Student: What is the target, and where does the antibody sit on it?

Tutor: It is a non-specific lipid-transfer protein from Alphaproteobacteria, possibly a single domain of it. The site is a largely hydrophobic, methionine-rich patch of helices beside a strand. Every structure and outcome here is a prediction from modelled complexes, not a measurement.

Student: The target sequence is: MSLTELTETVRGKVANSSISSIIKFDLGETGVIRIDGSQKPPAVDNEDGDADCTIKVSLDDFRDIMDGSQNAQMAFMMGKLKVEGDMGAAMQLAGAL

The starting antibody variable domains are: VH: QVQLQQSGPEVVKPGASVKMSCKASGYTSKDLFMHWVRQKPGQGLDWIGYIVLNDDFLDYDEKFKGKATLTSDTSTSTAYMELSSLRSEDTAVYYCARDSDAFIAGMILAYWGQGTLVTVSS VL: DIVMTQSPDSLAVSLGERVTMNCKSSQSVLDEDTGNDRLAWYQQKPGQSPKLLIYWVSLRNSGVPDRFSGSGSGTDFTLTISSVQAEDVAVYYCQQFFPGVTFGGGTKLEIK

Co-folded model of the target and the binder:
Amino acid sequence: MSLTELTETVRGKVANSSISSIIKFDLGETGVIRIDGSQKPPAVDNEDGDADCTIKVSLDDFRDIMDGSQNAQMAFMMGKLKVEGDMGAAMQLAGAL
Amino acid sequence: QVQLQQSGPEVVKPGASVKMSCKASGYTSKDLFMHWVRQKPGQGLDWIGYIVLNDDFLDYDEKFKGKATLTSDTSTSTAYMELSSLRSEDTAVYYCARDSDAFIAGMILAYWGQGTLVTVSS
Amino acid sequence: DIVMTQSPDSLAVSLGERVTMNCKSSQSVLDEDTGNDRLAWYQQKPGQSPKLLIYWVSLRNSGVPDRFSGSGSGTDFTLTISSVQAEDVAVYYCQQFFPGVTFGGGTKLEIK
Repeated sequence: MSLTELTETVRGKVANSSISSIIKFDLGETGVIRIDGSQKPPAVDNEDGDADCTIKVSLDDFRDIMDGSQNAQMAFMMGKLKVEGDMGAAMQLAGAL
Repeated sequence: QVQLQQSGPEVVKPGASVKMSCKASGYTSKDLFMHWVRQKPGQGLDWIGYIVLNDDFLDYDEKFKGKATLTSDTSTSTAYMELSSLRSEDTAVYYCARDSDAFIAGMILAYWGQGTLVTVSS
Repeated sequence: DIVMTQSPDSLAVSLGERVTMNCKSSQSVLDEDTGNDRLAWYQQKPGQSPKLLIYWVSLRNSGVPDRFSGSGSGTDFTLTISSVQAEDVAVYYCQQFFPGVTFGGGTKLEIK
């Protein structure tokens, strides 16, 4: 999956969510996927702006999580996801990933 | 509403085995981490291990390896624990519990079953 | 193996009193990936299953009253009940959750 395809996948997964924070996935050199929960439904874009919480993950690991071949909770337990900022904001992704 | 329904109480003799069940309902994720916890009468909580219902992954606390066997049936969202070679000190309530759906929850036990009492009596 | 030690073993207080109880881990429970400590608190009322109160040291689970708060860092953690109610009679367990899962021995709270 390309960054564009991953961004559309994220948009679909969060469309009906109760996310109220700004959460950013930092994919390194590939770019970012930013969820702005101040809007309903949450706005999703690729702008590298401020966020309440940033989740650093490789493009390959993020792709595997989004296509279901890797469990997100296992990936976190294995150290493949690094979380910076507000842990409460990160918890808002419950059920969406 | 997430609910965990456990099988009923068991009374068995020393040396027997018992297999108990925990059925999950009301959740949105298929990748369900199901944990098991022992509580002996009047004592605290001992983590036994977990199994992932939609995956072959499992892990045990070292002291329960060889005593407990975790299995699952993903088509019915049911986890099973078999305890073998039961002795009187295995008398306890056995809980199933699961973490929340949040990826950063880790092994935080957000939902608990009602417990299955196993009594080992001669 | 991480040992979780709770103190006191039991305490009895009057309604409305502020209560603190302590949990100490034998080694750091810091999660390098988040910079937060992997610690949770559970309440078990008589005859009931445990219930999650607090996770990641200080985050209240859904439906947990504001009178419950958690704090601490490193190896030393505290659960506080700001004004004890009759329904708070329970045993309280702390838990670390990586590597593995370990519970503390519990602190029993009673009303005088």

Tutor: Numbering runs sequentially along each chain. Antibody residues are marked heavy-chain or light-chain, and all others belong to the target. Each trial is compared with the reference, the best design so far.

Student: The first trial is heavy-chain Ala102Pro. The alanine, in CDR-H3, rests against Met91 and Ala94.

Tutor: The predicted loss is large, and no reliable bound structure emerges. Proline restricts the backbone and removes its amide hydrogen, which this part of the loop may not accommodate.

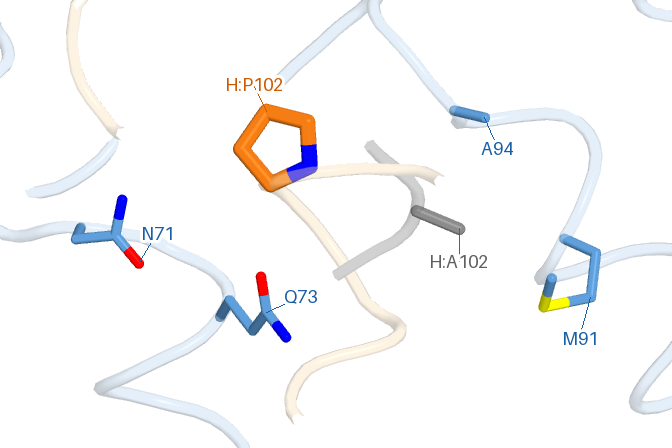
Heavy-chain Ala102Pro, overlaid on the earlier pose near Gln73, Met91 and Ala94, with the old side chain gray, the new orange and target residues blue. Throughout, dashed lines are the polar contacts of just the one model drawn; the text follows the consensus of the predictions, so the two can differ.

Student: What about heavy-chain Gly106Pro, in the same loop? The glycine only grazes Gln73.

Tutor: Predicted binding is greatly improved, and this becomes the reference. The proline packs against Gln73 and Met77, while light-chain Leu59 gains contact with Gly88. The ring probably adds useful surface and steadies the loop.

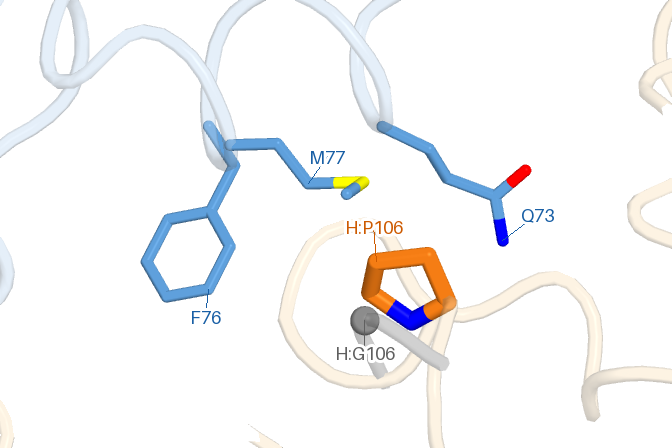
Heavy-chain Gly106Pro with Gln73, Phe76 and Met77.

Student: Heavy-chain Asp99, also in CDR-H3, hydrogen-bonds to Gln73. How does Asp99Asn fare?

Tutor: Predicted binding is essentially unchanged, so the reference stays. Asparagine keeps the hydrogen bond, suggesting that the charge is dispensable.

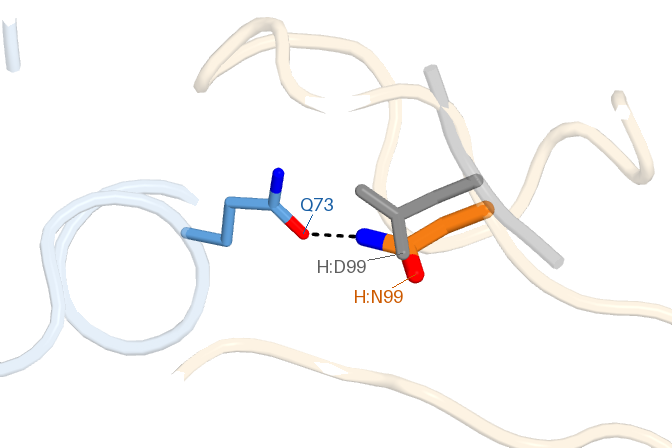
Heavy-chain Asp99Asn with Gln73.

Student: Take heavy-chain Ala102Ser with light-chain Thr34Ser. The alanine touches Met91 and Ala94, and its backbone bonds to Gln73. The threonine, in CDR-L1, packs against Phe76, Val83 and Met87.

Tutor: The pair ranks lower. Heavy-chain Ser102 loses Ala94. Light-chain Ser34 gives up its packing and takes over a backbone bond to Val83 from light-chain Asp33. Reduced nonpolar contact may be the cost, though neither mutation is isolated.

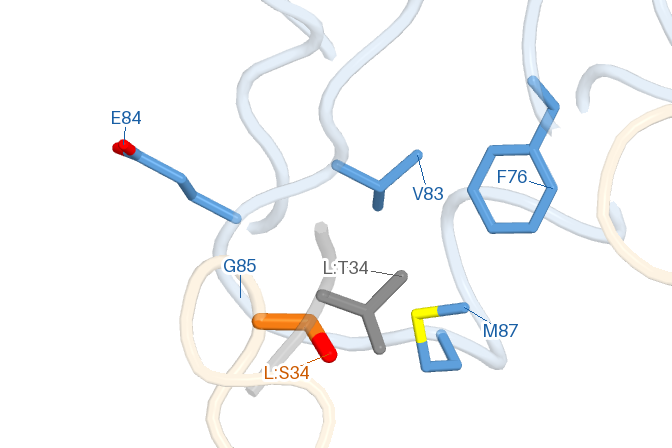
Light-chain Thr34Ser with Phe76, Val83 and Met87.

Student: And light-chain Thr34Ser with heavy-chain Ile104Leu? That CDR-H3 isoleucine sits against Phe76, Met87, Ala90 and Met91.

Tutor: Predicted binding is reduced. The leucine trades Met87 for Val83, the serine lacks contact with Phe76 and Met87, and heavy-chain Phe103 slips off Phe76 and Val83. Both serine pairings lose, which casts suspicion on removing the threonine's methyl group without proving it responsible.

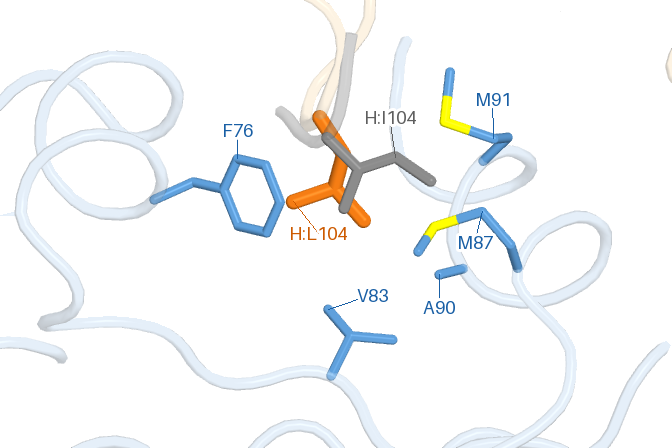
Heavy-chain Ile104Leu with Phe76, Val83, Met87, Ala90 and Met91.

Student: Light-chain Asn36, in CDR-L1, leans on Met87. What does Asn36Ala do?

Tutor: It is predicted to be tolerated, with no real change, and the reference stands. Alanine hardly reaches Met87, so that contact seems to contribute little.

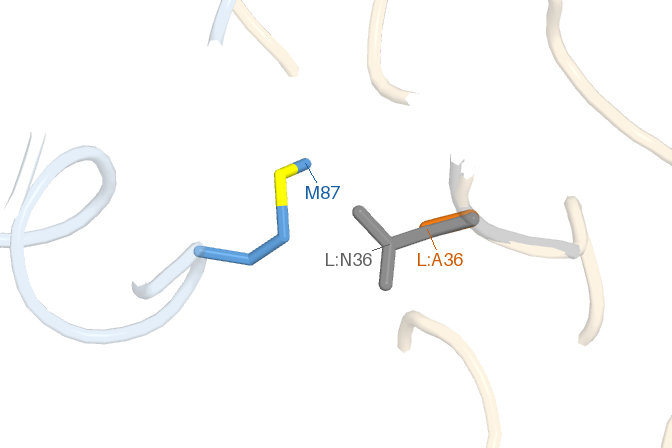
Light-chain Asn36Ala with Met87.

Student: Next is heavy-chain Phe103Leu with light-chain Trp56Ile. The phenylalanine, in CDR-H3, nestles among Ile55, Ala72, Gln73, Phe76, Leu81, Val83, Leu93 and Leu97. The tryptophan, in CDR-L2, covers Phe76 and Met87.

Tutor: This ranks far lower. The leucine retains only Ala72 and Leu81, and the isoleucine only Met87. Smaller side chains probably leave the hydrophobic site underfilled, though the blame cannot be divided.

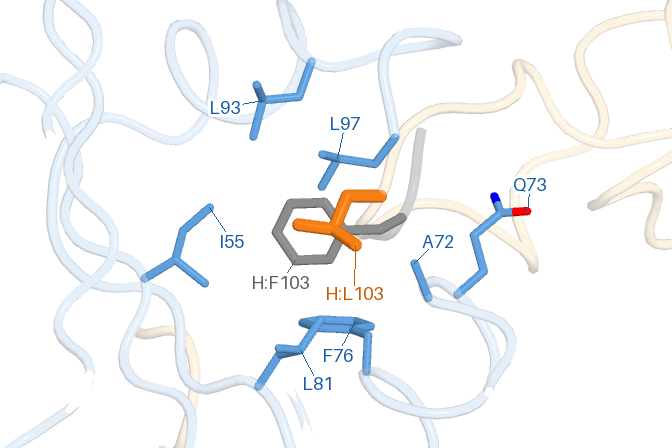
Heavy-chain Phe103Leu with Ala72, Phe76, Leu81, Leu93 and Leu97.

Student: How about heavy-chain Phe33Ile and Ile104Glu? The CDR-H1 phenylalanine contacts Gln73, Met74 and Met77, and the isoleucine lies in the patch around Phe76 and Met91.

Tutor: Together they are predicted to be severely damaging, and the complex cannot be modelled with confidence. Burying a carboxylate among nonpolar residues is a plausible cause, and losing the aromatic ring may add to it.

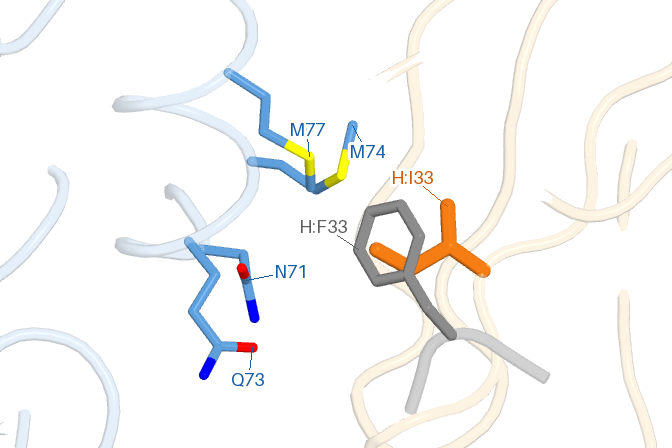
Heavy-chain Phe33Ile with Asn71, Gln73, Met74 and Met77.

Student: Consider heavy-chain Tyr50Met and Phe103Tyr. The CDR-H2 tyrosine touches Met77, and the phenylalanine occupies the pocket lined by Ala72, Leu93 and Leu97.

Tutor: The result is a predicted loss. The methionine still touches Met77. The new tyrosine hydrogen-bonds to the backbone of Leu97 but packs only against that residue and Ala72. Its hydroxyl may fit the greasy pocket poorly, although the methionine could also contribute.

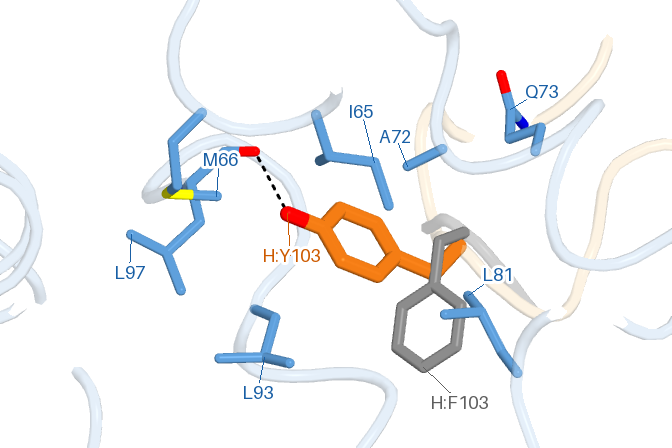
Heavy-chain Phe103Tyr with Ala72, Leu81, Leu93 and Leu97.

Student: What of light-chain Asp33Tyr and Thr34Arg? The aspartate forms a salt bridge with Lys82 and a backbone bond with Val83, while the threonine contacts Phe76, Val83 and Met87.

Tutor: Predicted binding is sharply reduced. The tyrosine merely rests on Lys82, and the arginine scarcely meets Val83. Losing the salt bridge, backbone bond and packing together probably loosens CDR-L1 from the strand.

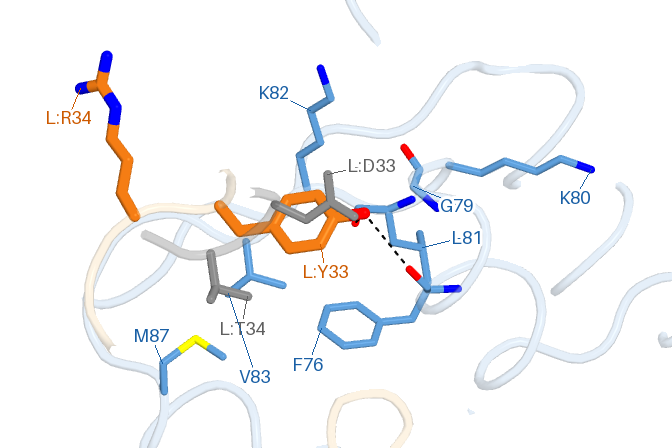
Light-chain Asp33Tyr and Thr34Arg with Phe76, Lys82, Val83 and Met87.

Student: Now heavy-chain Asp99Val with Ile104Tyr. The aspartate bonds to Gln73, and the isoleucine meets Phe76, Met87, Ala90 and Met91.

Tutor: That design ranks much lower. Valine cannot keep the Gln73 bond, and heavy-chain Asp31 loses its bond to Asn71. The tyrosine preserves the packing and even bonds to the backbones of Met87 and Met91. The lost polar links may matter, but the contacts only partly explain such a drop.

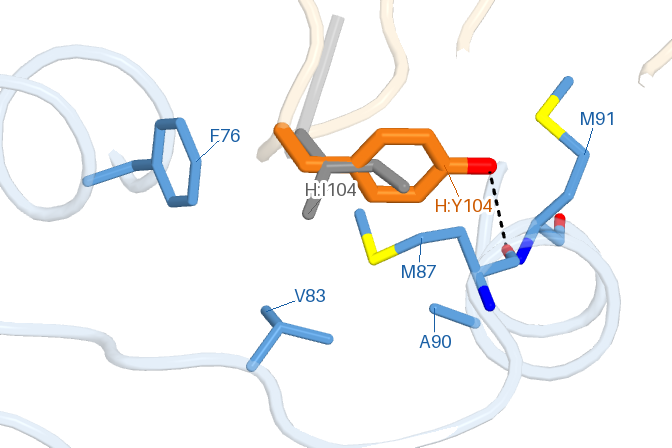
Heavy-chain Ile104Tyr with Phe76, Met87, Ala90 and Met91.

Student: What happens with heavy-chain Phe103Trp and Ile104Leu? These neighbors fill the pocket by Leu93 and the patch by Met87, respectively.

Tutor: The combination is predicted to be advantageous and becomes the reference. Tryptophan keeps Ala72, Leu93 and Leu97 and exchanges its other partners for Phe25, Ile65 and Met66. Leucine contacts Phe76, Val83, Met87 and Met91. The larger ring may fill the pocket better, but the gain belongs to the pair.

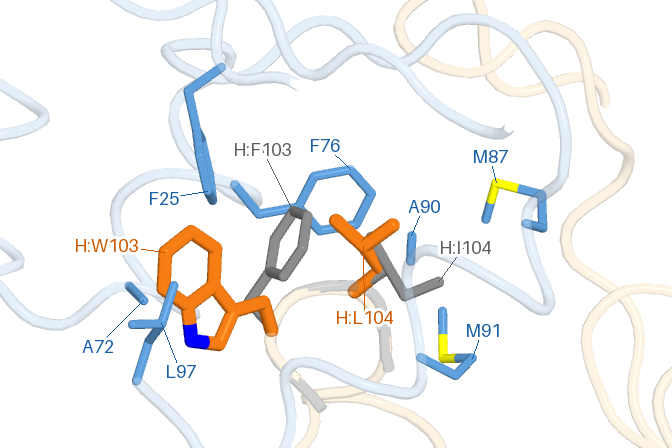
Heavy-chain Phe103Trp and Ile104Leu with Phe25, Ala72, Phe76, Met87, Met91 and Leu97.

Student: And heavy-chain Phe57Met with Leu104Arg? The CDR-H2 phenylalanine lies on Met74, and the leucine on Phe76, Val83, Met87 and Met91.

Tutor: A large predicted loss follows, with no trustworthy placement on the target. As with glutamate, a charge in this nonpolar patch is the likely problem, though again it comes with another mutation.

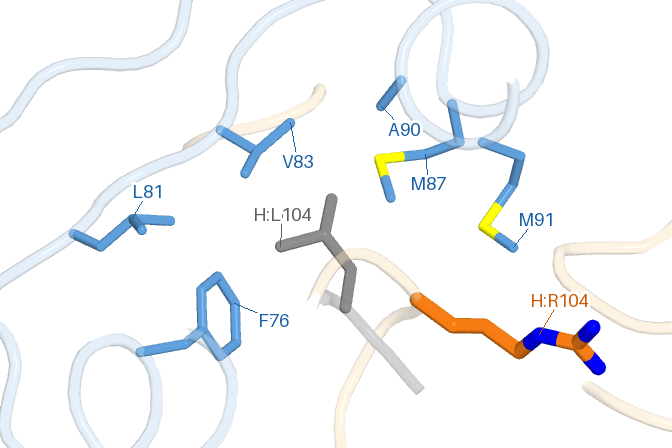
Heavy-chain Leu104Arg with Phe76, Val83, Met87 and Met91.

Student: Suppose we pair heavy-chain Tyr50Leu with light-chain Asp33Glu. The tyrosine now just brushes Met77, and the aspartate holds Lys82 and the Val83 backbone.

Tutor: Predicted binding is reduced. The leucine makes no lasting contact. Glutamate keeps the backbone bond and touches Gly79 but loses the salt bridge, so side-chain length may matter as well as charge.

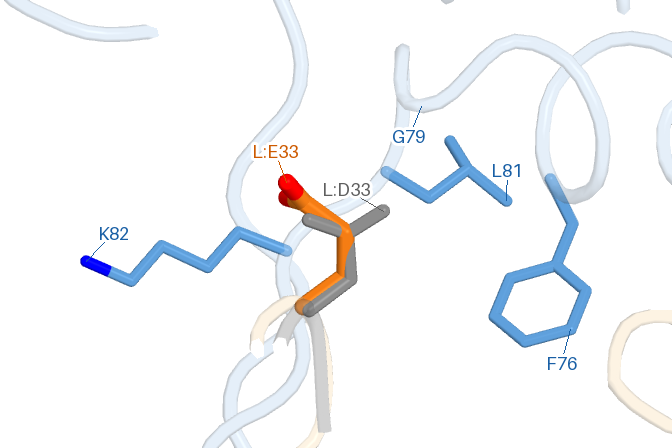
Light-chain Asp33Glu with Gly79, Leu81 and Lys82.

Student: What about heavy-chain Leu32Tyr in CDR-H1 and Ile108Val in CDR-H3? Neither original residue consistently touches the target.

Tutor: They bring a predicted gain and are kept. The tyrosine only skims Gln73, the valine stays clear of the target, and light-chain Leu59 picks up Met91. These contacts explain little, and an effect on loop shape is only a guess.

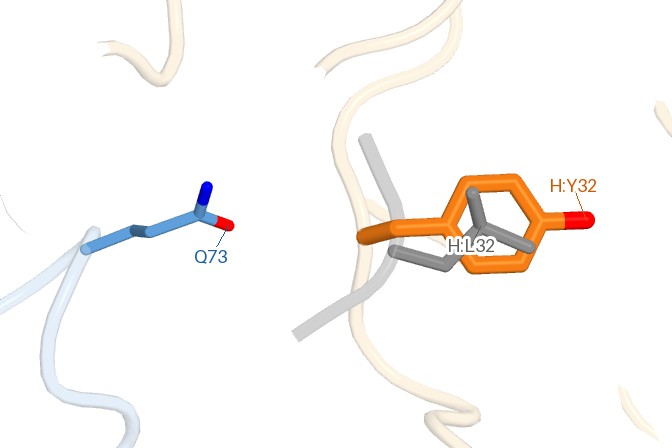
Heavy-chain Leu32Tyr with Gln73.

Student: Which design is best overall?

Tutor: The one carrying heavy-chain Leu32Tyr, Phe103Trp, Ile104Leu, Gly106Pro and Ile108Val, with the light chain unchanged. It ranks far higher than the start, and its interface is confidently predicted.

Its sequences are: VH: QVQLQQSGPEVVKPGASVKMSCKASGYTSKDYFMHWVRQKPGQGLDWIGYIVLNDDFLDYDEKFKGKATLTSDTSTSTAYMELSSLRSEDTAVYYCARDSDAWLAPMVLAYWGQGTLVTVSS VL: DIVMTQSPDSLAVSLGERVTMNCKSSQSVLDEDTGNDRLAWYQQKPGQSPKLLIYWVSLRNSGVPDRFSGSGSGTDFTLTISSVQAEDVAVYYCQQFFPGVTFGGGTKLEIK

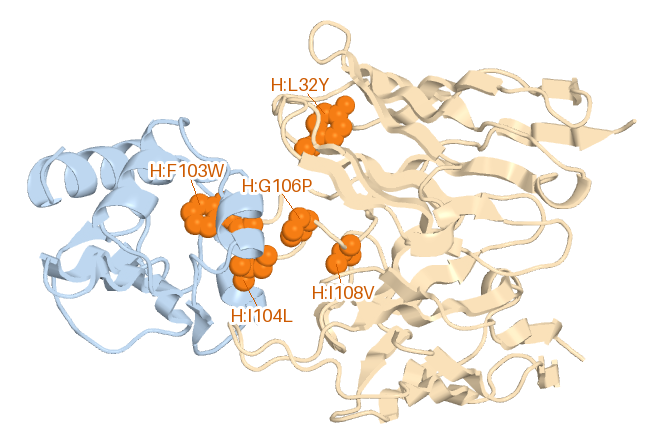
The final complex, with the target pale blue, the antibody pale orange and side chains that differ from the start as orange spheres.

Student: So what does this target want from a binder?

Tutor: The predictions favor a hydrophobic CDR-H3: heavy-chain Trp103 in the pocket, aliphatic Leu104 against Phe76 and Met87, and Pro106 against Gln73 and Met77. Around it, the best design keeps heavy-chain Phe33 and Phe57 and light-chain Trp56 on the methionine-rich surface. Heavy-chain position 99 suits a hydrogen-bonding partner for Gln73, either aspartate or asparagine. Light-chain Asp33 and Thr34 appear worth keeping at the strand, while light-chain position 36 accepts alanine.

The predictions argue against proline at heavy-chain position 102. With less certainty, because the mutations come in pairs, they also disfavor charge or tyrosine at heavy-chain position 104, leucine or tyrosine at heavy-chain position 103, and breaking the salt bridge to Lys82.